The target is a STAS domain-containing protein from Alphaproteobacteria.

Target sequence: MGMKSDMAATVSLPPVLDITAAAPLAADLMAARGKDVSVDGSKVEKIGAQCIQVLLSAVATWVNDGMEFELARPSPVLVERLGIAGLEPANFSARNA

Starting nanobody, numbered sequentially along the chain: QLQLVETGGGLVKPGGSLRLSCVVSGFTVSDYALAWVRQAPGKELEWVSSIIAAFGFSYYEDSVKGRFTISTDNAKNTLYLQMSSLKPEDTAVYYCARHEPSDDGLSYWGQGTQVTVSS

The predicted pose of the binder on its target:
Amino acid sequence: MGMKSDMAATVSLPPVLDITAAAPLAADLMAARGKDVSVDGSKVEKIGAQCIQVLLSAVATWVNDGMEFELARPSPVLVERLGIAGLEPANFSARNA
Amino acid sequence: QLQLVETGGGLVKPGGSLRLSCVVSGFTVSDYALAWVRQAPGKELEWVSSIIAAFGFSYYEDSVKGRFTISTDNAKNTLYLQMSSLKPEDTAVYYCARHEPSDDGLSYWGQGTQVTVSS
Repeated sequence: MGMKSDMAATVSLPPVLDITAAAPLAADLMAARGKDVSVDGSKVEKIGAQCIQVLLSAVATWVNDGMEFELARPSPVLVERLGIAGLEPANFSARNA
Repeated sequence: QLQLVETGGGLVKPGGSLRLSCVVSGFTVSDYALAWVRQAPGKELEWVSSIIAAFGFSYYEDSVKGRFTISTDNAKNTLYLQMSSLKPEDTAVYYCARHEPSDDGLSYWGQGTQVTVSS
């Protein structure tokens, strides 16, 4: 037990995550680096491979940093698109033991 | 203070090449997502390319794919845009900028560098 120095961050995914959203998404995630992060996927209506790659790279970054990462409230469309890529929401979870 | 300075523009013939540089001070290029944008005379700003150096990803607008390459040099804290197979429609003022979180768009624009592609 112990109080973390910073509050956990929340990053809300926009409805459309095409190639033009990849760099802005990375900016949101990098601003939260150093904190546990909850990524809210509830509004997602479309997601492309470039943004999935950004999310995967972010999970790897949080794992290496020893910080928690979760994909919260993934929309049905988000779950479907991840499944087409051979992924599931659990692949976007990082817990530090 | 935060500063981005674009250089490397000039007059070049169609089919030619140029390398634009964006020297960054006040933050580390590998800590942020960075972009090149351009504005042709009488037109709105157009996104050209972005790089997420920390993740190793680069992205390009369709009309420049295969002709332009975005990169960074962390030792020099500099962002580059290598342009080849230049066309008259690439004529514009080119700016580098930093992607901001939370839909704040692009910030810390430099003064820009003019690229003119003409016979």

All structures and binding outcomes here are computed predictions, and none is measured in an assay.

Trial 1. The double substitution of Ala33 to Phe and Phe55 to Ile in the binder reduces predicted affinity. In the starting design, Ala33 in CDR1 rests against target Ala23, while Phe55 in CDR2 covers target Ala26, Val54, Ser57 and Ala58. The variant cannot be placed confidently. Crowding at 33 or loss of the ring at 55 could be responsible. The starting design remains the parent, the best design so far.

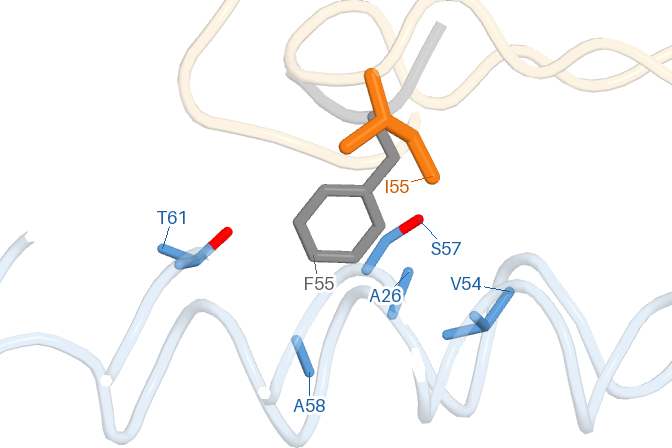
Phe55 to Ile, laid onto the parent's pose, with the old side chain gray, the new one orange and target Ala26, Val54, Ser57, Ala58 and Thr61 blue. Only one of the repeated predictions is pictured each time, with dashes for its possible hydrogen bonds; the text counts only contacts that most of the models share.

Trial 2. With Pro101 to His, the binder is predicted to hold the target less firmly. This CDR3 proline lies against target Asp28 and Ala31, and the histidine variant has no reliable binding geometry. A larger ring may not fit so close to the target helix. The parent stands.

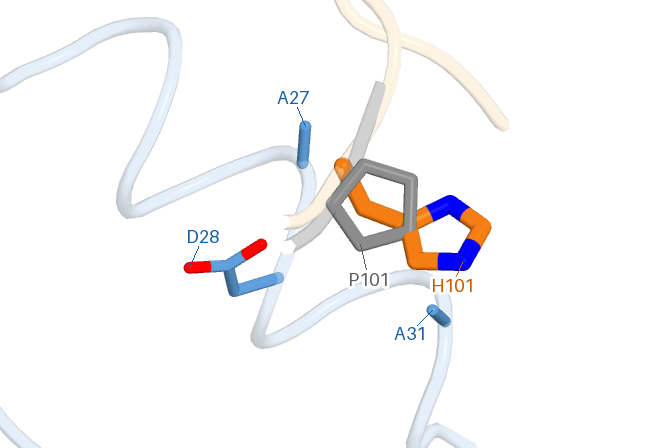
Pro101 to His beside target Ala27, Asp28 and Ala31.

Trial 3. Ile52 to Arg makes predicted binding weaker. Ile52 in CDR2 sits on target Ala23 and Ala26, and with arginine the pose becomes uncertain. Two methyl groups offer nothing to balance a charge, so a long, charged side chain probably suits this patch poorly. Ile52 stays.

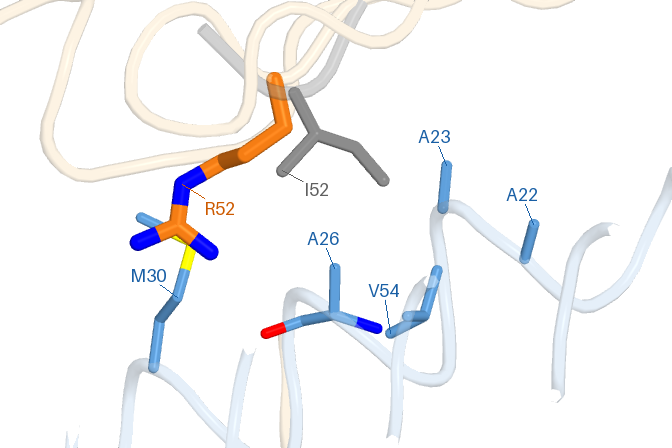
Ile52 to Arg, laid onto the parent's pose, near target Ala23, Ala26 and Met30.

Trial 4. When Pro101 to Gly is introduced into the parent, modelled binding is greatly improved. Proline's packing against target Asp28 and Ala31 disappears, and glycine only grazes target Pro24, Ala27 and Asp28. Next door, however, binder Ser102 adds a side-chain hydrogen bond to Asp28 alongside its existing backbone bond. A more flexible loop plausibly lets the serine reach the carboxylate. This variant becomes the parent.

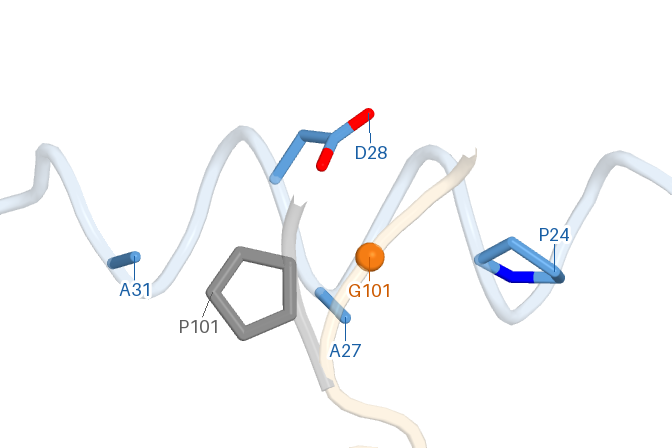
Pro101 to Gly with target Pro24, Ala27, Asp28 and Ala31.

Trial 5. Carrying Phe57 to Gln, the binder is expected to bind about as before. Phe57 in CDR2 leans on target Gln53 and Val54. Glutamine still meets Gln53, loses Val54, and hydrogen bonds to the Gln53 backbone and to target Ser57. The polar gains may roughly offset the lost nonpolar contact. The mutation is not kept.

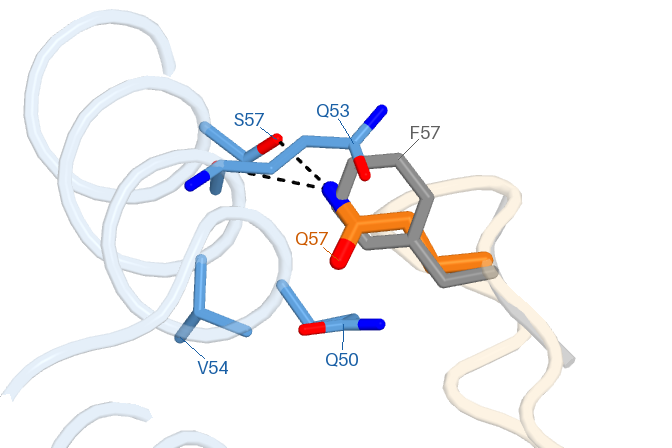
Phe57 to Gln facing target Gln50, Gln53, Val54 and Ser57.

Trial 6. The Ser102 to Gly substitution sharply reduces predicted affinity. Glycine preserves the backbone hydrogen bond to target Asp28 but has no hydroxyl for the side-chain bond. This supports the idea that the bond gained in trial 4 matters, although consecutive glycines may also leave CDR3 too loose. The parent keeps Ser102.

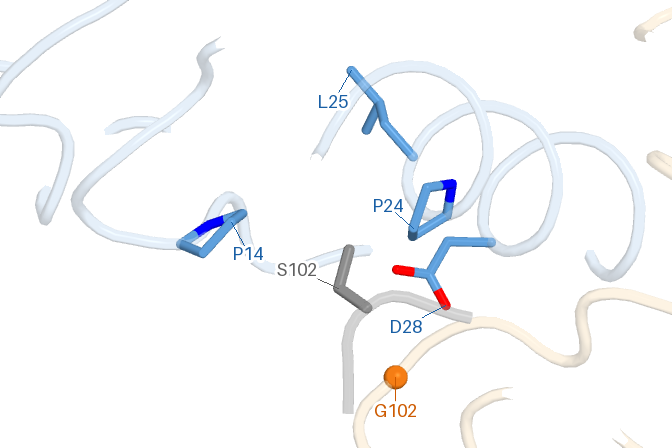
Ser102 to Gly near target Pro14, Pro24, Leu25 and Asp28.

Trial 7. With Phe57 to Tyr, the modelled binder holds the target far less firmly. The parent's ring contacts target Gln53 and Val54, whereas the tyrosine variant yields no trustworthy pose. The only addition is a hydroxyl, which may find neither room nor a partner at the tip of a rigid ring. The mutation is dropped.

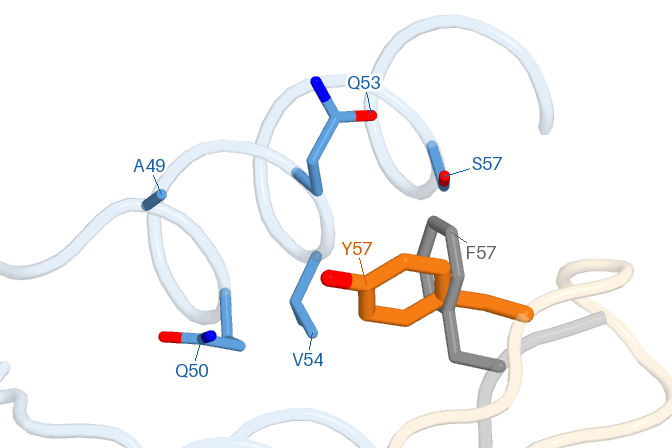
Phe57 to Tyr with target Ala49, Gln50, Gln53, Val54 and Ser57.

Trial 8. Ala54 to Leu makes computed binding stronger. The binder's Ala54 in CDR2 hardly reaches target Met30, while leucine extends far enough to pack against it. Burying more of the methionine's nonpolar side chain is the likely benefit. Leu54 joins Gly101 in the new parent.

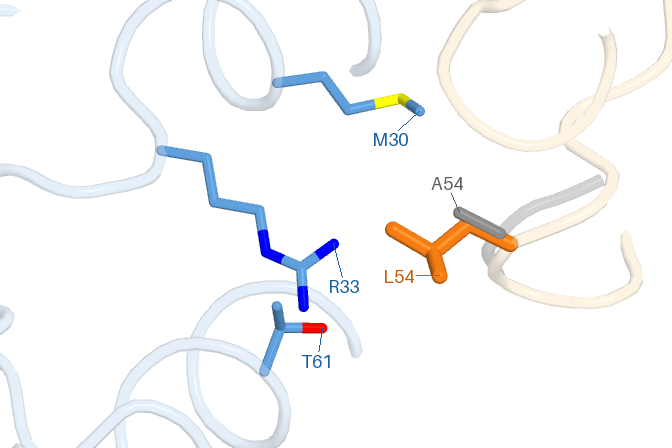
Ala54 to Leu beside target Met30, Arg33 and Thr61.

Trial 9. When Ser50 to Asn and Ser102 to Thr enter the parent together, predicted binding is greatly weakened. In CDR2, Asn50 presses on target Ala23, which serine only brushes. Thr102 retains the backbone and side-chain bonds to target Asp28 and also reaches target Pro14. Elsewhere, binder Trp47 gains contact with target Ile19, and binder Phe55 with target Met30. These added contacts do not explain the decline, and neither mutation can be blamed alone. Both are discarded.

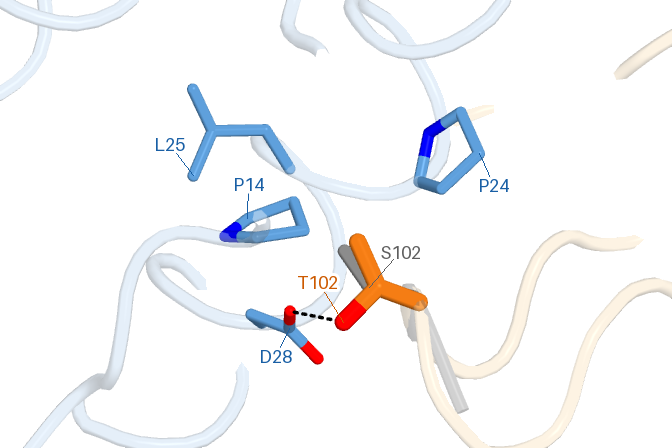
Ser102 to Thr among target Pro14, Pro24, Leu25 and Asp28.

Trial 10. After His99 to Gly, the binder is predicted to bind much less readily. His99 in CDR3 lies over target Ala23 and Pro24, and without its side chain the complex is no longer modelled with confidence. Glycine probably leaves a gap there and may also loosen the base of the loop. The parent is unchanged.

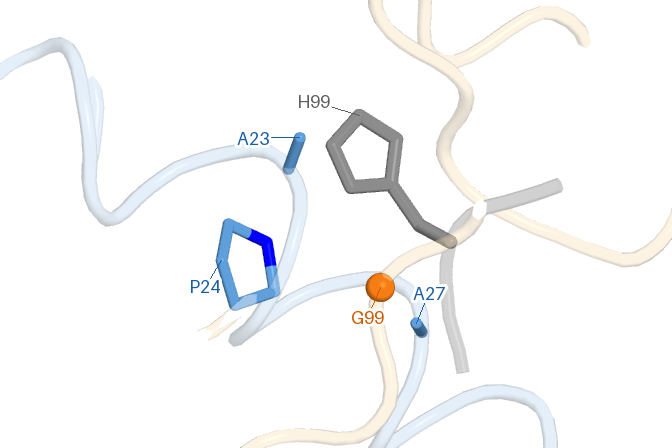
His99 to Gly opposite target Ala23, Pro24 and Ala27.

Trial 11. The His99 to Phe substitution greatly reduces computed affinity. Phenylalanine covers target Ala23 and Pro24 as histidine does, but binder Ser102 loses its side-chain bond to target Asp28. Filling the space is apparently not enough, and histidine's smaller, polar ring may help position the rest of CDR3. His99 is retained.

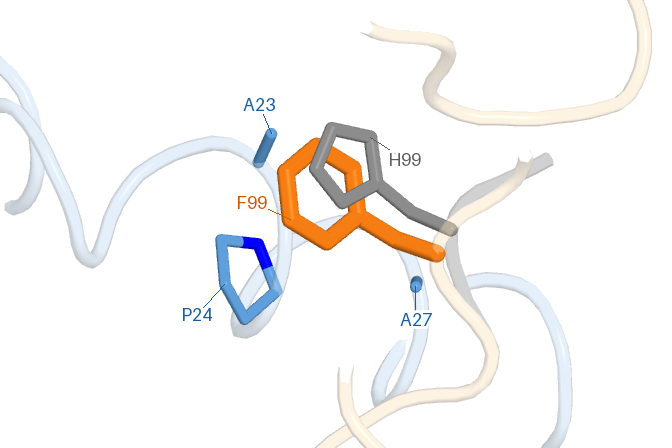
His99 to Phe with target Ala23, Pro24 and Ala27.

Trial 12. With Gly101 to Pro, the binder is expected to hold the target less firmly. Restoring proline replaces glycine's faint contacts with packing against target Ala31, and the side-chain bond from binder Ser102 to target Asp28 disappears. As in trial 4, that bond seems worth more than proline's packing. Gly101 stays.

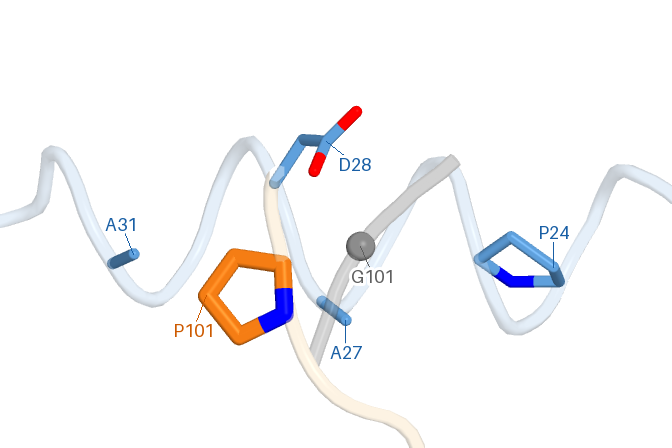
Gly101 to Pro near target Pro24, Ala27, Asp28 and Ala31.

Trial 13. Phe57 to Met makes essentially no difference to predicted binding. In the current parent, Phe57 touches target Gln53, Val54 and Ser57, and methionine keeps the Gln53 and Val54 contacts. A flexible nonpolar chain appears to serve about as well as an aromatic ring. The parent is not replaced.

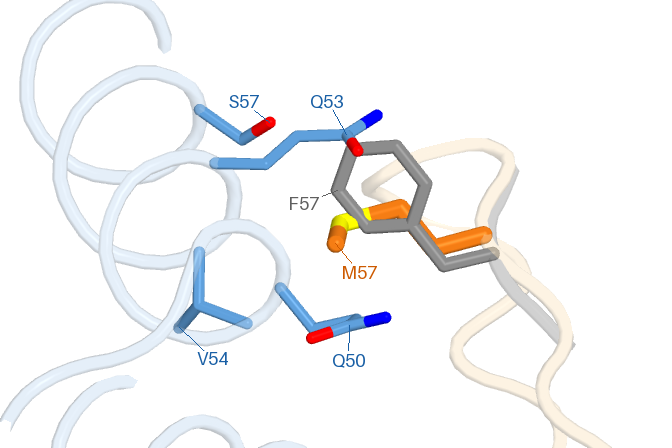
Phe57 to Met beside target Gln50, Gln53, Val54 and Ser57.

Trial 14. When Ile52 to Tyr is introduced into the parent, modelled binding is severely weakened. Isoleucine fits against target Ala23 and Ala26, while the tyrosine variant finds no dependable placement. Together with the arginine result, this suggests a tight nonpolar site that excludes large side chains with polar ends. The parent keeps Ile52.

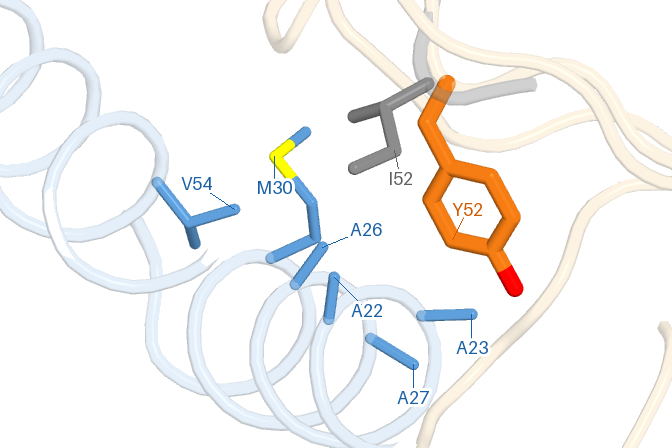
Ile52 to Tyr facing target Ala22, Ala23, Ala26 and Met30.

Trial 15. Carrying Gly105 to Glu, the binder is predicted to bind less readily. Neither residue at this CDR3 position makes a lasting contact with the target, yet binder Phe55 loses its packing against target Val54. An indirect effect on loop shape is possible, but the contacts do not establish a cause. The mutation is set aside.

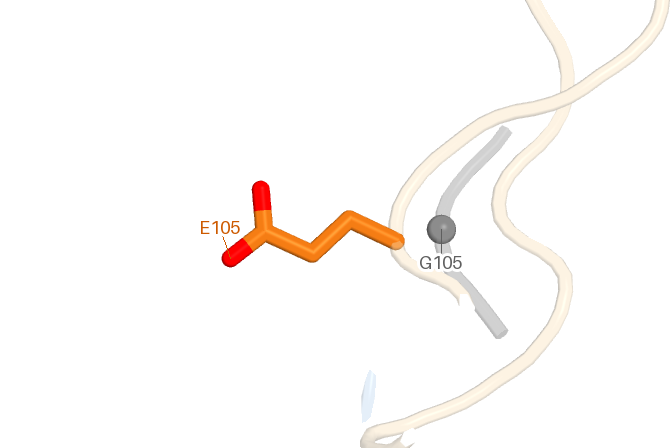
Gly105 to Glu, with no target residue close enough to draw.

Trial 16. The Asp31 to Leu substitution reduces predicted affinity. Both side chains at this CDR1 position only skim target Met30. Binder Phe55 trades target Val54 for Met30, and binder Trp47 picks up target Thr20. The loss of Val54 echoes trial 15 and may matter, as may leaving a leucine with little to pack against. Asp31 stays.

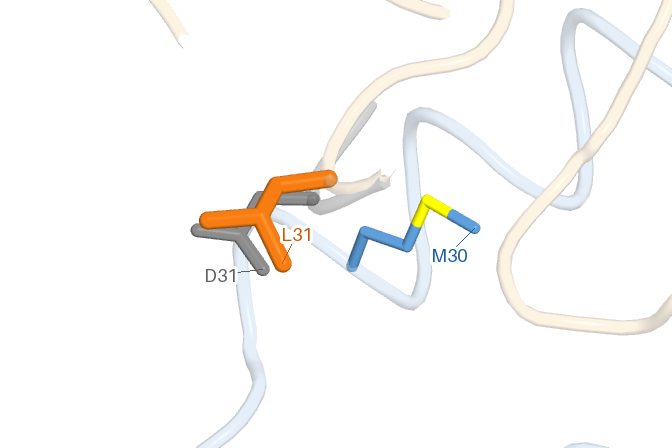
Asp31 to Leu near target Met30.

Trial 17. With Ser30 to Glu and Phe57 to Leu, the modelled binder holds the target more firmly. In CDR1, Glu30 makes only glancing contact with target Met30, like the serine it replaces. Leu57 keeps target Gln53 and Val54 but gives up target Ser57, and binder Tyr59 gains a hydrogen bond to the backbone of target Gln50. Leucine's shape may let the nearby tyrosine settle, but neither mutation is tested alone, so the credit belongs to the pair. Both pass into the new parent.

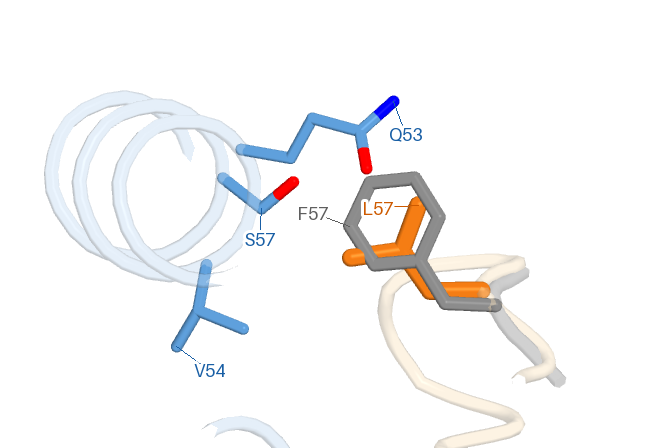
Phe57 to Leu with target Gln53, Val54 and Ser57.

Trial 18. His99 to Ile makes predicted binding weaker. Isoleucine meets target Ala23 and Pro24 just as histidine does, so the contacts leave the difference unexplained. As with phenylalanine, a nonpolar replacement falls short, which hints that histidine's shape or polarity matters. The parent stands.

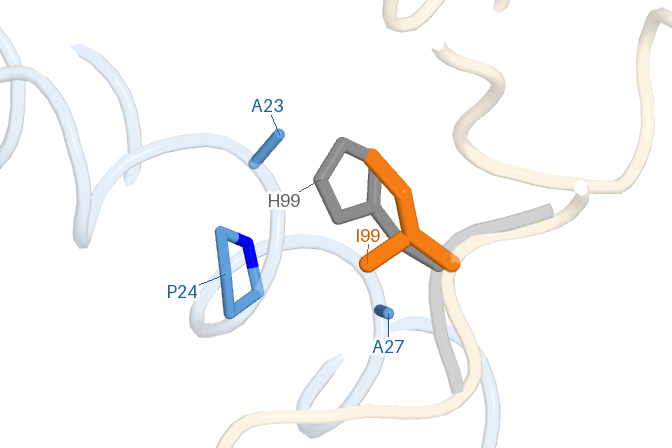
His99 to Ile beside target Ala23, Pro24 and Ala27.

The best design overall comes from trial 17 and carries Ser30 to Glu, Ala54 to Leu, Phe57 to Leu and Pro101 to Gly. Its predicted binding is far better than that of the starting design, and its interface is modelled with confidence.

Final sequence: QLQLVETGGGLVKPGGSLRLSCVVSGFTVEDYALAWVRQAPGKELEWVSSIIALFGLSYYEDSVKGRFTISTDNAKNTLYLQMSSLKPEDTAVYYCARHEGSDDGLSYWGQGTQVTVSS

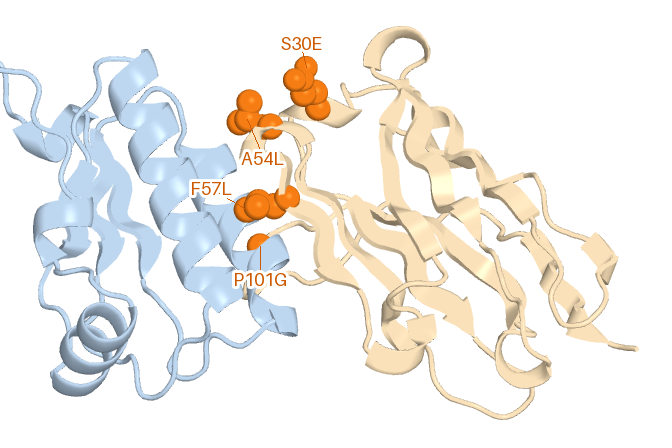
The whole final complex, with the target pale blue, the binder pale orange and side chains that differ from the start as orange spheres.

Against this target's helical face, the predictions favor a closely fitted, mostly nonpolar surface. Binder Ala33 and Ile52 meet target Ala23 and Ala26, respectively, and binder Leu54 is long enough to reach target Met30. Binder Phe55 spans target Ala26, Val54, Ser57 and Ala58. Binder Tyr59, never varied, covers target Ile19, Ala22 and Gln50 and bonds to the Gln50 backbone. Binder position 57 accepts Phe, Met or Gln, and the best result has Leu there together with Glu30.

In CDR3, the predictions favor His99 over target Ala23 and Pro24, a flexible glycine at 101, and Ser102 bonding to target Asp28 through both backbone and hydroxyl. They disfavor large polar side chains at binder position 52, Tyr at 57, Pro or His at 101, Gly at 102 and every tested replacement of His99. Leu31, Glu105 and the pairs Phe33 with Ile55 and Asn50 with Thr102 also lower predicted binding, the last despite making additional contacts.